# Editing a minibinder against a putative CRP-like regulator

The starting design was a 75-residue, four-helix minibinder modelled against a putative CRP-like cAMP-activated global transcriptional regulator from Oscillospiraceae. All structures and outcomes here were computed, and remain unverified by experiment.

Target sequence, possibly a single domain: MQEGMDFHFETPKNGWSDLIKGLPAKTYEKGEILYLQGQQDSYFYYLKSGKVKIFLTSEKGMEKTLTQLSPDSLFGEAAFLDGLPRMSSAKVTENAEVIPIGRAELVARFRESPNLALQMLQFLAKTVRMLSSQVDTISFLPAETRVSQQLLALPRKNGCVTCTQQDLAELTGSSRVTVSRVIRHFSEKGWIHCSYRSICILDPEALEGLL

Starting binder sequence: MKFLIKEYIIKKKISLVKLLNEIFEIIKDEDFEEIYENAPEEVKEIIKNFRDKSFKFLIKRAEDLLEKLEKLEKK

Predicted structure:
Amino acid sequence: MQEGMDFHFETPKNGWSDLIKGLPAKTYEKGEILYLQGQQDSYFYYLKSGKVKIFLTSEKGMEKTLTQLSPDSLFGEAAFLDGLPRMSSAKVTENAEVIPIGRAELVARFRESPNLALQMLQFLAKTVRMLSSQVDTISFLPAETRVSQQLLALPRKNGCVTCTQQDLAELTGSSRVTVSRVIRHFSEKGWIHCSYRSICILDPEALEGLL
Amino acid sequence: MKFLIKEYIIKKKISLVKLLNEIFEIIKDEDFEEIYENAPEEVKEIIKNFRDKSFKFLIKRAEDLLEKLEKLEKK
Repeated sequence: MQEGMDFHFETPKNGWSDLIKGLPAKTYEKGEILYLQGQQDSYFYYLKSGKVKIFLTSEKGMEKTLTQLSPDSLFGEAAFLDGLPRMSSAKVTENAEVIPIGRAELVARFRESPNLALQMLQFLAKTVRMLSSQVDTISFLPAETRVSQQLLALPRKNGCVTCTQQDLAELTGSSRVTVSRVIRHFSEKGWIHCSYRSICILDPEALEGLL
Repeated sequence: MKFLIKEYIIKKKISLVKLLNEIFEIIKDEDFEEIYENAPEEVKEIIKNFRDKSFKFLIKRAEDLLEKLEKLEKK
């Protein structure tokens, strides 16, 4: 289901108990707003019990639920982005216990437990990989456009880019088979010349025309 | 509404990559090599990938897509 994209952090194997150890929870009743799109604050939140929904509101007032969070979820990650407003709103949908975690406390916990920091890095890296796949789906760019965009973005020396087709597959979020097909097509058109670990751009305007 | 969801996903990716970089900077200054050597193998692989890759390139690509999407939106 395309509309069922999951926008929350997945819970790691050991959960977040070490992160929240000793932090006070606050209680919220169903219907209470934790934060609104556009607000600035500096807190992560941990959902200890209950349910929270994350949603967007359009300029016309229409609401779209992005995800429903279950206990042992972290949310509100925008707090680390200093000065950036909240990208979404959060509302309690079942009476909840929520633990706010400030920046200073988060940093202190990572320094006290390096394994906790590594757990967070693993969790975020996995989430970024998932979001990158969703971004590629959203772009509606065909495989040829994605490959062209990447070739034009990479540093060039004497008109050539140092990369392999596997590098392009990883950078574009495409299969190696798809990239190979696109590169073969571009080469047959005379737009590029592919050699060992190198792709020379012979007609940059043709590639730009695909954008 | 569909445009707002697309915009949110792209912005969230940018935010999370920035957060990853910030956490990495925290542990880099706390004897990262010792922490890295004691980490589980799957965690080592993830950290190595992010140390070797340019966070700036990942962010730049997502920002370019966001700009293109905003141009397609009226205005």

The binder's first helix ran from target Leu56 and Met87, along Leu131 and Leu124, to Phe110. Its Lys12, Glu22 and Glu30 formed salt bridges with target Glu77, Arg103 and Arg111, respectively. The second and third helices covered target Pro114 to Ala125, and the fourth reached Ser139. Each variant was made from, and compared with, the best design so far.

## Isoleucine 10 to valine, lysine 13 to tyrosine, aspartate 29 to glutamate

These edits left the design a stronger predicted binder, and all were carried forward. On the first helix, Tyr13 gave up the lysine's hydrogen bond to target Ser132 but kept its packing there and on Leu131, and added Val135. Position 10 moved from target Val135 to Ile138, while position 29 still had no steady contact. The aromatic ring plausibly suited this largely nonpolar patch, although its contribution was not isolated.

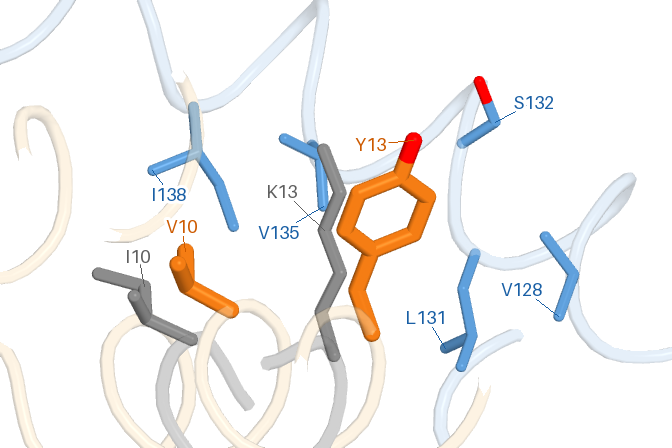
Lysine 13 to tyrosine and isoleucine 10 to valine with target Leu131, Ser132, Val135 and Ile138; old side chains are gray, new ones orange and target residues blue. In every panel, a dashed line is a polar contact in that particular model; the discussion ignores those that don't recur across predictions.

## Leucine 19 to serine, valine 43 to glutamine

The binding outlook for this pair was likely negative. Leu19 had rested against target Glu77, Phe80 and Leu124, whereas serine reached only Leu81, and the binder shifted. Position 43, on the third helix, kept target Gln122. A small polar side chain probably filled the hydrophobic site at 19 poorly.

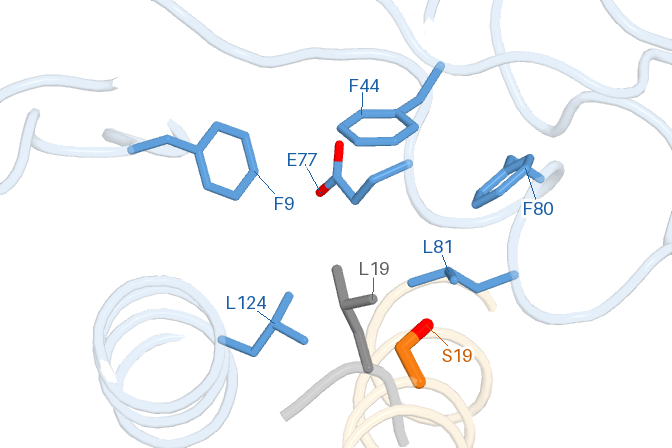
Leucine 19 to serine with target Glu77, Phe80, Leu81 and Leu124.

## Phenylalanine 3 to tyrosine, leucine 69 to lysine, leucine 72 to threonine

With these edits, the binder was expected to bind less tightly. Phe3 had touched target Leu141, and the two fourth-helix leucines had together covered target Ile138, Leu141, Pro142 and Thr145. No replacement held a steady contact, suggesting that polar residues at 69 and 72 sacrificed useful nonpolar packing.

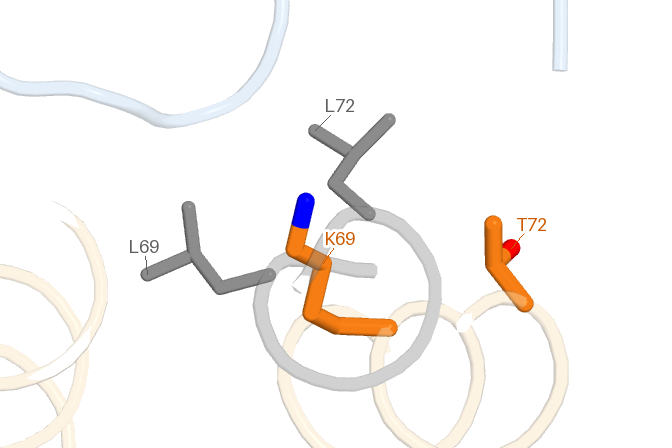
Leucine 69 to lysine and leucine 72 to threonine, with the old binder laid onto the new pose and no target residue close enough to draw.

## Isoleucine 47 to methionine, arginine 61 to phenylalanine

This pair left predicted binding about equally good and was not kept. On the fourth helix, Phe61 reached target Val135, Ser139, Gly173 and Ser174, where arginine had lacked a steady partner. Position 47 had none before or after. Losses at binder Lys6 and Ile26 may have offset the added packing.

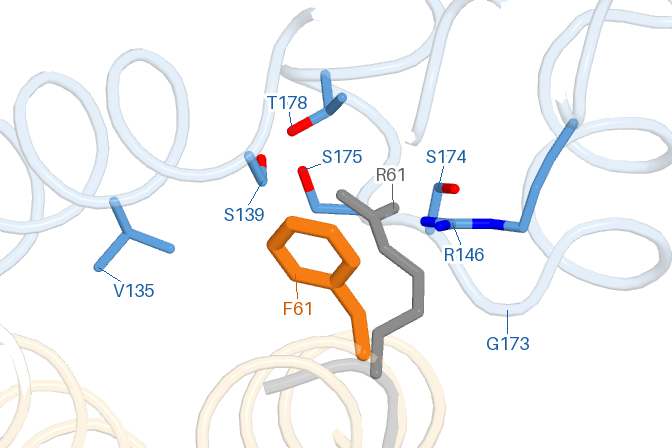
Arginine 61 to phenylalanine with target Val135, Ser139, Gly173 and Ser174, the old binder laid onto the new pose.

## Leucine 4 to alanine, lysine 12 to isoleucine, leucine 19 to tyrosine

The outlook here was likely strongly negative. Ala4 lost target Ser58 and only grazed Leu56. Ile12 lost target Phe7 and the Glu77 salt bridge. Tyr19 kept target Phe80 and Leu124 but exchanged Glu77 for Leu81, and may have been too bulky for the leucine's site. The three effects could not be separated.

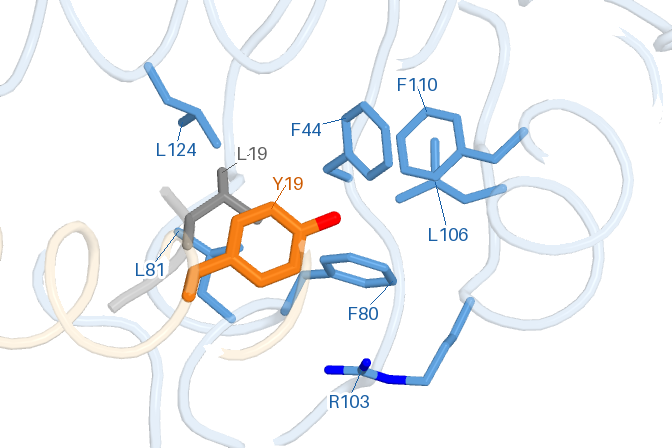
Leucine 19 to tyrosine with target Phe80, Leu81 and Leu124.

## Isoleucine 5 to valine, lysine 12 to proline

The binder was expected to bind far less tightly with these edits, and no reliable pose emerged. Ile5 had touched target Met5 and Lys64, while Lys12 had lain against target Met87 and Leu131. Proline cannot donate a backbone hydrogen bond, so it probably disrupted the main binding helix.

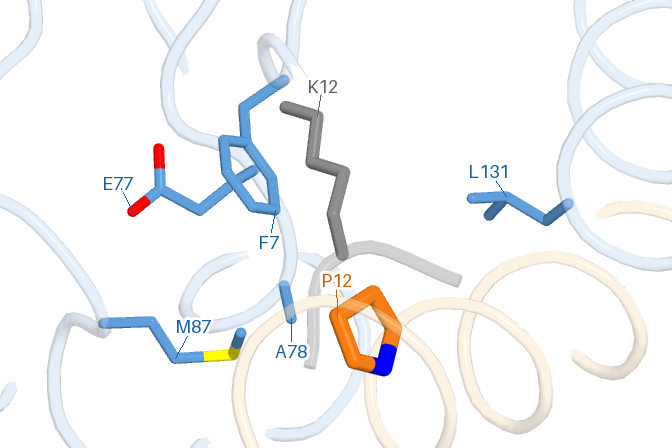
Lysine 12 to proline with target Glu77, Met87 and Leu131.

## Lysine 12 to aspartate, leucine 19 to lysine, isoleucine 47 to threonine

These edits produced a weaker predicted binder. Asp12 lost the salt bridge and placed a like charge near target Glu77. Lys19 hydrogen-bonded to that residue's backbone but abandoned target Phe80 and Leu124, again suggesting that leucine fitted better. Thr47 merely brushed target Leu121 and Ala125.

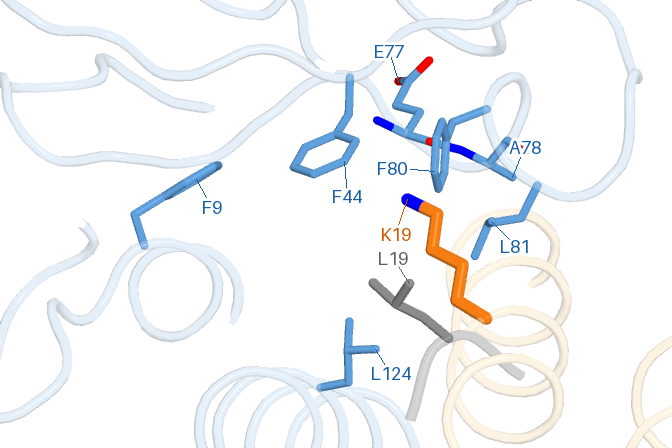
Leucine 19 to lysine with target Glu77, Phe80, Leu81 and Leu124.

## Serine 15 to valine, leucine 16 to threonine, isoleucine 26 to leucine

The binding outlook was likely neutral, and the edits were set aside. Val15 kept target Ala78 and added Met87, while the shorter Thr16 lost target Phe9 and Glu77. Leu26 retained target Val107 and Phe110 but lost Arg111. Gains and losses along the first helix may have cancelled.

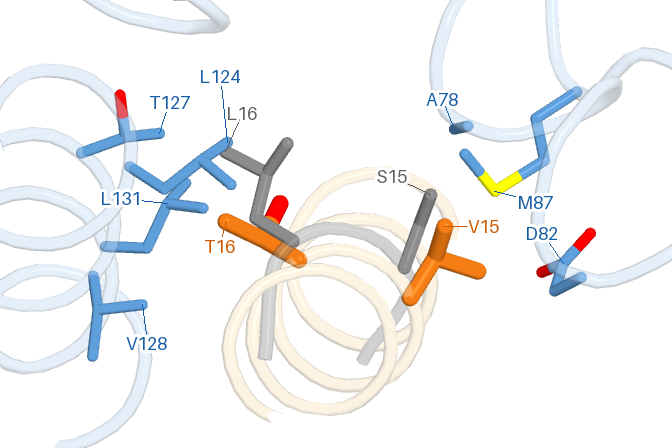
Leucine 16 to threonine and serine 15 to valine with target Ala78, Met87, Thr127 and Val128.

## Phenylalanine 3 to tyrosine, serine 15 to valine, glutamate 22 to methionine

With this combination, the binder was expected to bind more tightly, and it became the best design so far. Tyr3 preserved the contact with target Leu141. Val15 touched target Glu77, Leu81 and Met87, where serine had touched only Ala78. Met22 traded the salt bridge with target Arg103 for packing against Phe80. Greater hydrophobic coverage plausibly helped, but no edit could be credited alone.

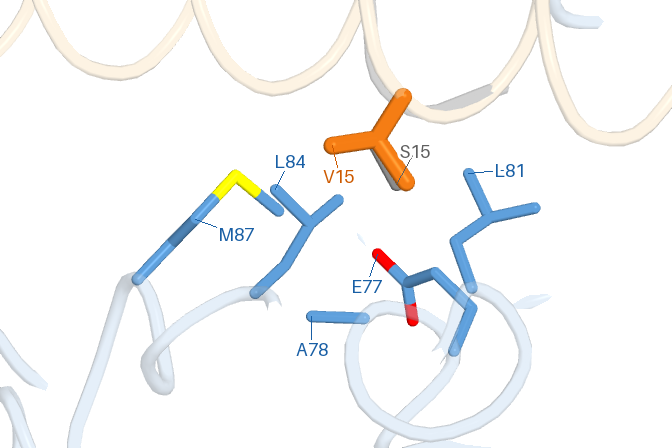
Serine 15 to valine with target Glu77, Ala78, Leu81 and Met87.

## Tyrosine 13 to isoleucine, valine 43 to isoleucine, lysine 75 to valine

These edits left a much weaker predicted binder. Tyr13 had spanned target Val128, Leu131, Ser132 and Val135, but isoleucine reached only Leu131, and binder residues 9 and 10 lost target Ile138. Ile43 added target Ala125, and the terminal residue remained without a steady partner. Loss of the broad ring seemed the likeliest cause.

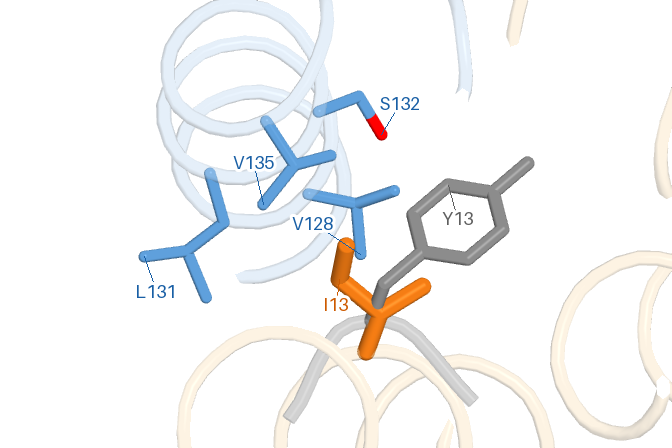
Tyrosine 13 to isoleucine with target Val128, Leu131, Ser132 and Val135.

## Isoleucine 5 to glutamate, isoleucine 35 to methionine

The outlook for this pair was likely neutral, and neither edit was retained. Glu5 turned a packing contact with target Lys64 into a salt bridge and also touched target Met5. On the second helix, Met35 kept target Leu118 but lost Pro114. The new charge pair brought no evident net benefit.

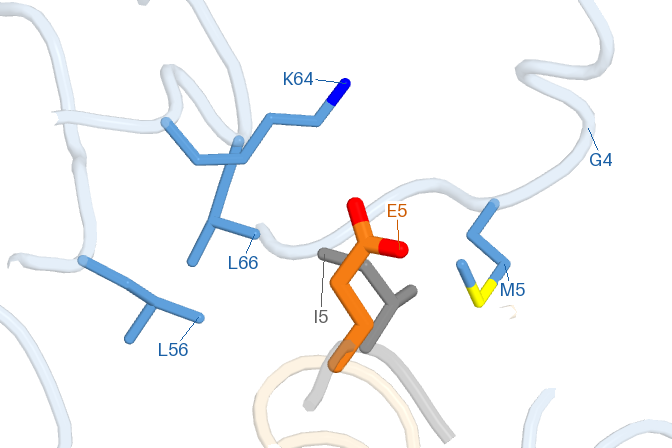
Isoleucine 5 to glutamate with target Met5 and Lys64.

## Lysine 2 to tryptophan, isoleucine 5 to arginine, valine 15 to leucine

With these edits, far looser binding was expected. Trp2 lost the lysine's faint contact with the target's C-terminus. Arg5 left target Lys64 for target Met1, possibly through charge repulsion. Leu15 kept the valine's partners and added target Ala78, so any cost of its larger size was not apparent from the contacts.

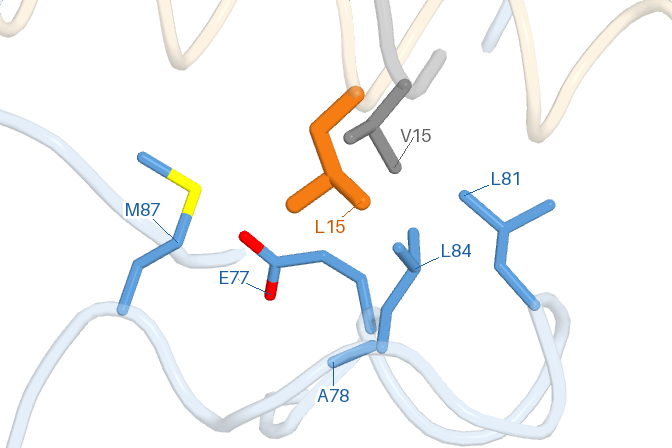
Valine 15 to leucine with target Glu77, Ala78, Leu81 and Met87.

## Leucine 20 to valine, isoleucine 23 to arginine, leucine 65 to phenylalanine

This set left a far weaker predicted binder that could not be placed with confidence. Leu20 had touched target Leu124, and Leu65 had covered target Ile138, Ser139 and Pro142. Ile23 had sat against target Phe110, Met120 and Leu121, a hydrophobic cluster where arginine's charge was probably especially costly.

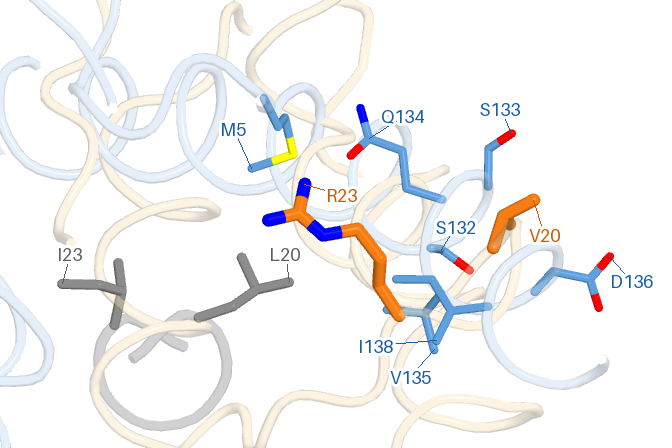
Isoleucine 23 to arginine and leucine 20 to valine, laid onto the earlier design's pose, with target Ser132, Val135 and Ile138.

## Lysine 2 to leucine, tyrosine 8 to lysine, isoleucine 47 to methionine

The binding outlook was likely strongly negative. Tyr8 had covered target Phe7, Leu56, Leu66 and Met87, of which lysine kept only Leu56. Binder Leu4 and Ile9 also lost packing, and positions 2 and 47 lost their faint contacts. A flexible, charged side chain was probably a poor substitute for the ring on this nonpolar surface.

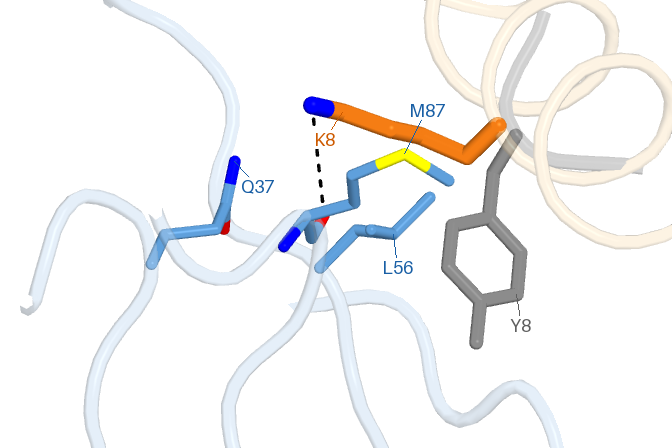
Tyrosine 8 to lysine with target Leu56 and Met87, the old binder laid onto the new pose.

## Valine 15 to tryptophan, lysine 18 to valine

The binder was expected to bind much less tightly, and its pose was uncertain. Both original residues had touched target Leu81, with Val15 also against Glu77 and Met87. Tryptophan may have overfilled this space, consistent with the poor result of the variant carrying Leu15.

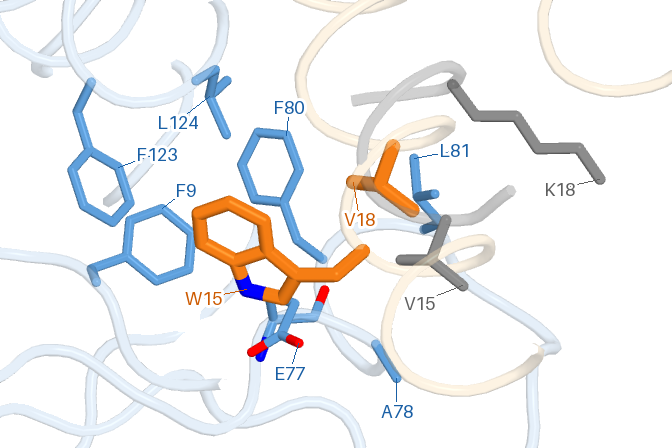
Valine 15 to tryptophan and lysine 18 to valine, laid onto the earlier design's pose, with target Glu77, Ala78 and Leu81.

## Lysine 12 to threonine, isoleucine 26 to tryptophan, isoleucine 46 to methionine

These edits left an equally good predicted binder and were not adopted. Thr12 kept only target Leu131, so the Glu77 salt bridge appeared dispensable in this combination. Trp26 stayed on target Val107 and Phe110, with a backbone hydrogen bond to Arg111 replacing packing there. Position 46 moved from target Ala125 to Val128.

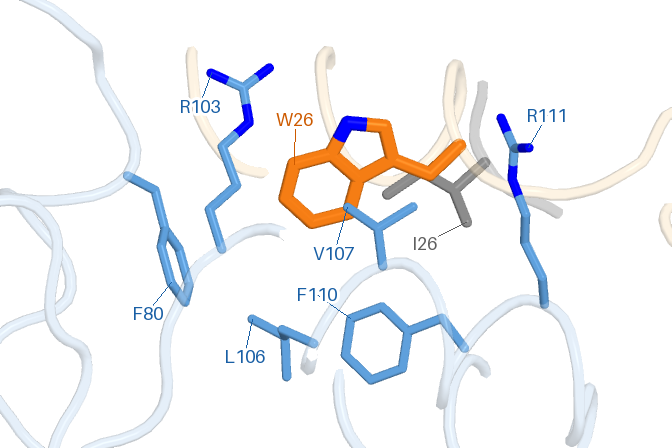
Isoleucine 26 to tryptophan with target Val107, Phe110 and Arg111.

## Isoleucine 46 to tryptophan, leucine 65 to tryptophan

The outlook for this pair was likely strongly negative. Trp46 added target Val128 and Arg129 to Ala125, but Trp65 kept only target Ser139, losing Ile138 and Pro142. Binder Lys6, Val10 and Phe50 lost contacts too. The bulky rings may have kept the helices from seating closely.

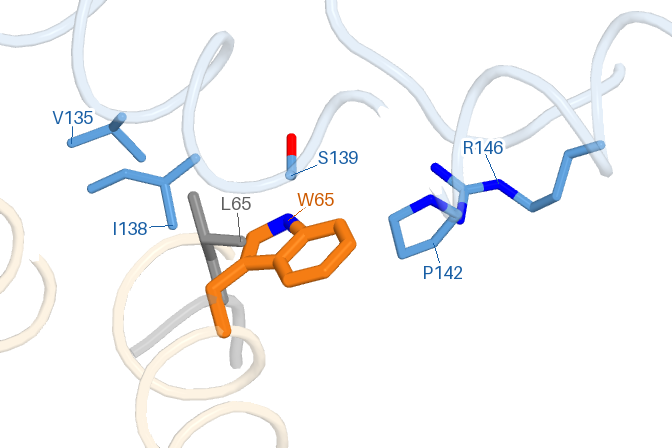
Leucine 65 to tryptophan with target Ile138, Ser139 and Pro142.

## Phenylalanine 32 to tyrosine, isoleucine 35 to histidine

With these second-helix edits, the binder was expected to bind more tightly, and both were kept. Phe32 had made no steady contact. Tyr32 packed against target Ser113, Pro114 and Ala117 and hydrogen-bonded to the backbone of Phe110, Arg111 and Ser113. His35 kept target Pro114 but lost Leu118, and binder Glu29 gained a salt bridge with target Arg111. The tyrosine hydroxyl plausibly anchored this end of the interface, although it was not tested alone.

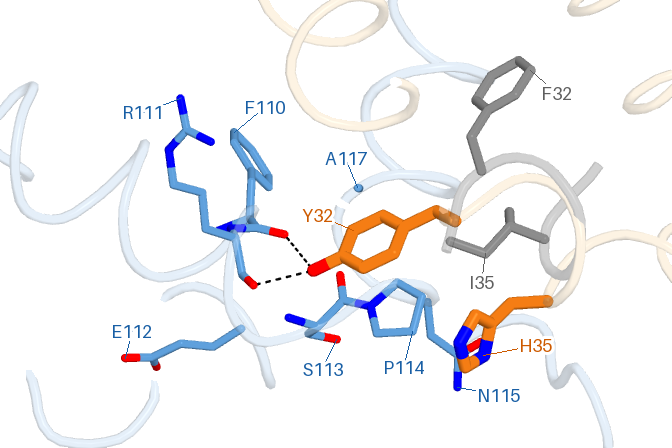
Phenylalanine 32 to tyrosine and isoleucine 35 to histidine with target Phe110, Arg111, Ser113 and Pro114.

## The final design and what the predictions favored

That variant was the best overall, with a confidently modelled interface and far better predicted binding than the start. It carried Tyr3, Val10, Tyr13, Val15, Met22, Glu29, Tyr32 and His35.

Final binder sequence: MKYLIKEYIVKKYIVLVKLLNMIFEIIKEEDYEEHYENAPEEVKEIIKNFRDKSFKFLIKRAEDLLEKLEKLEKK

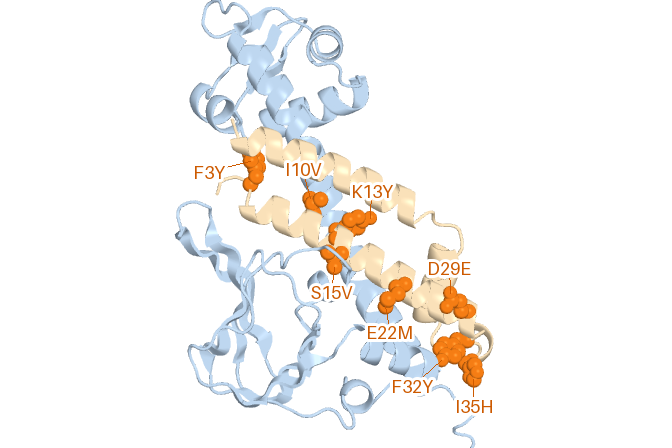
The final complex, with the target pale blue, the binder pale orange and side chains that differ from the start as orange spheres.

Because edits came in groups, each positional preference was an inference. The predictions favored a largely hydrophobic first helix as the core of the interface. Aromatic Tyr8 covered target Leu56, Leu66 and Met87, and Tyr13 covered target Val128 to Val135. Compact Val15 suited target Leu81 and Met87, while Leu19, Met22 and Ile23 supplied nonpolar packing across target Phe80, Phe110 and Leu124.

At one end, they favored a hydrogen-bonding ring at binder position 32 against the target backbone near Arg111, with glutamates at 29 and 30 pairing with that arginine. At the other, they favored leucines at binder positions 65, 69 and 72 over target Ile138 to Thr145.

They disfavored proline within the first helix, charge at binder positions 8, 19 and 23, polar residues at 69 and 72, and larger side chains at 15, 19 and 65. Well-fitted nonpolar packing appeared to matter more than any single salt bridge.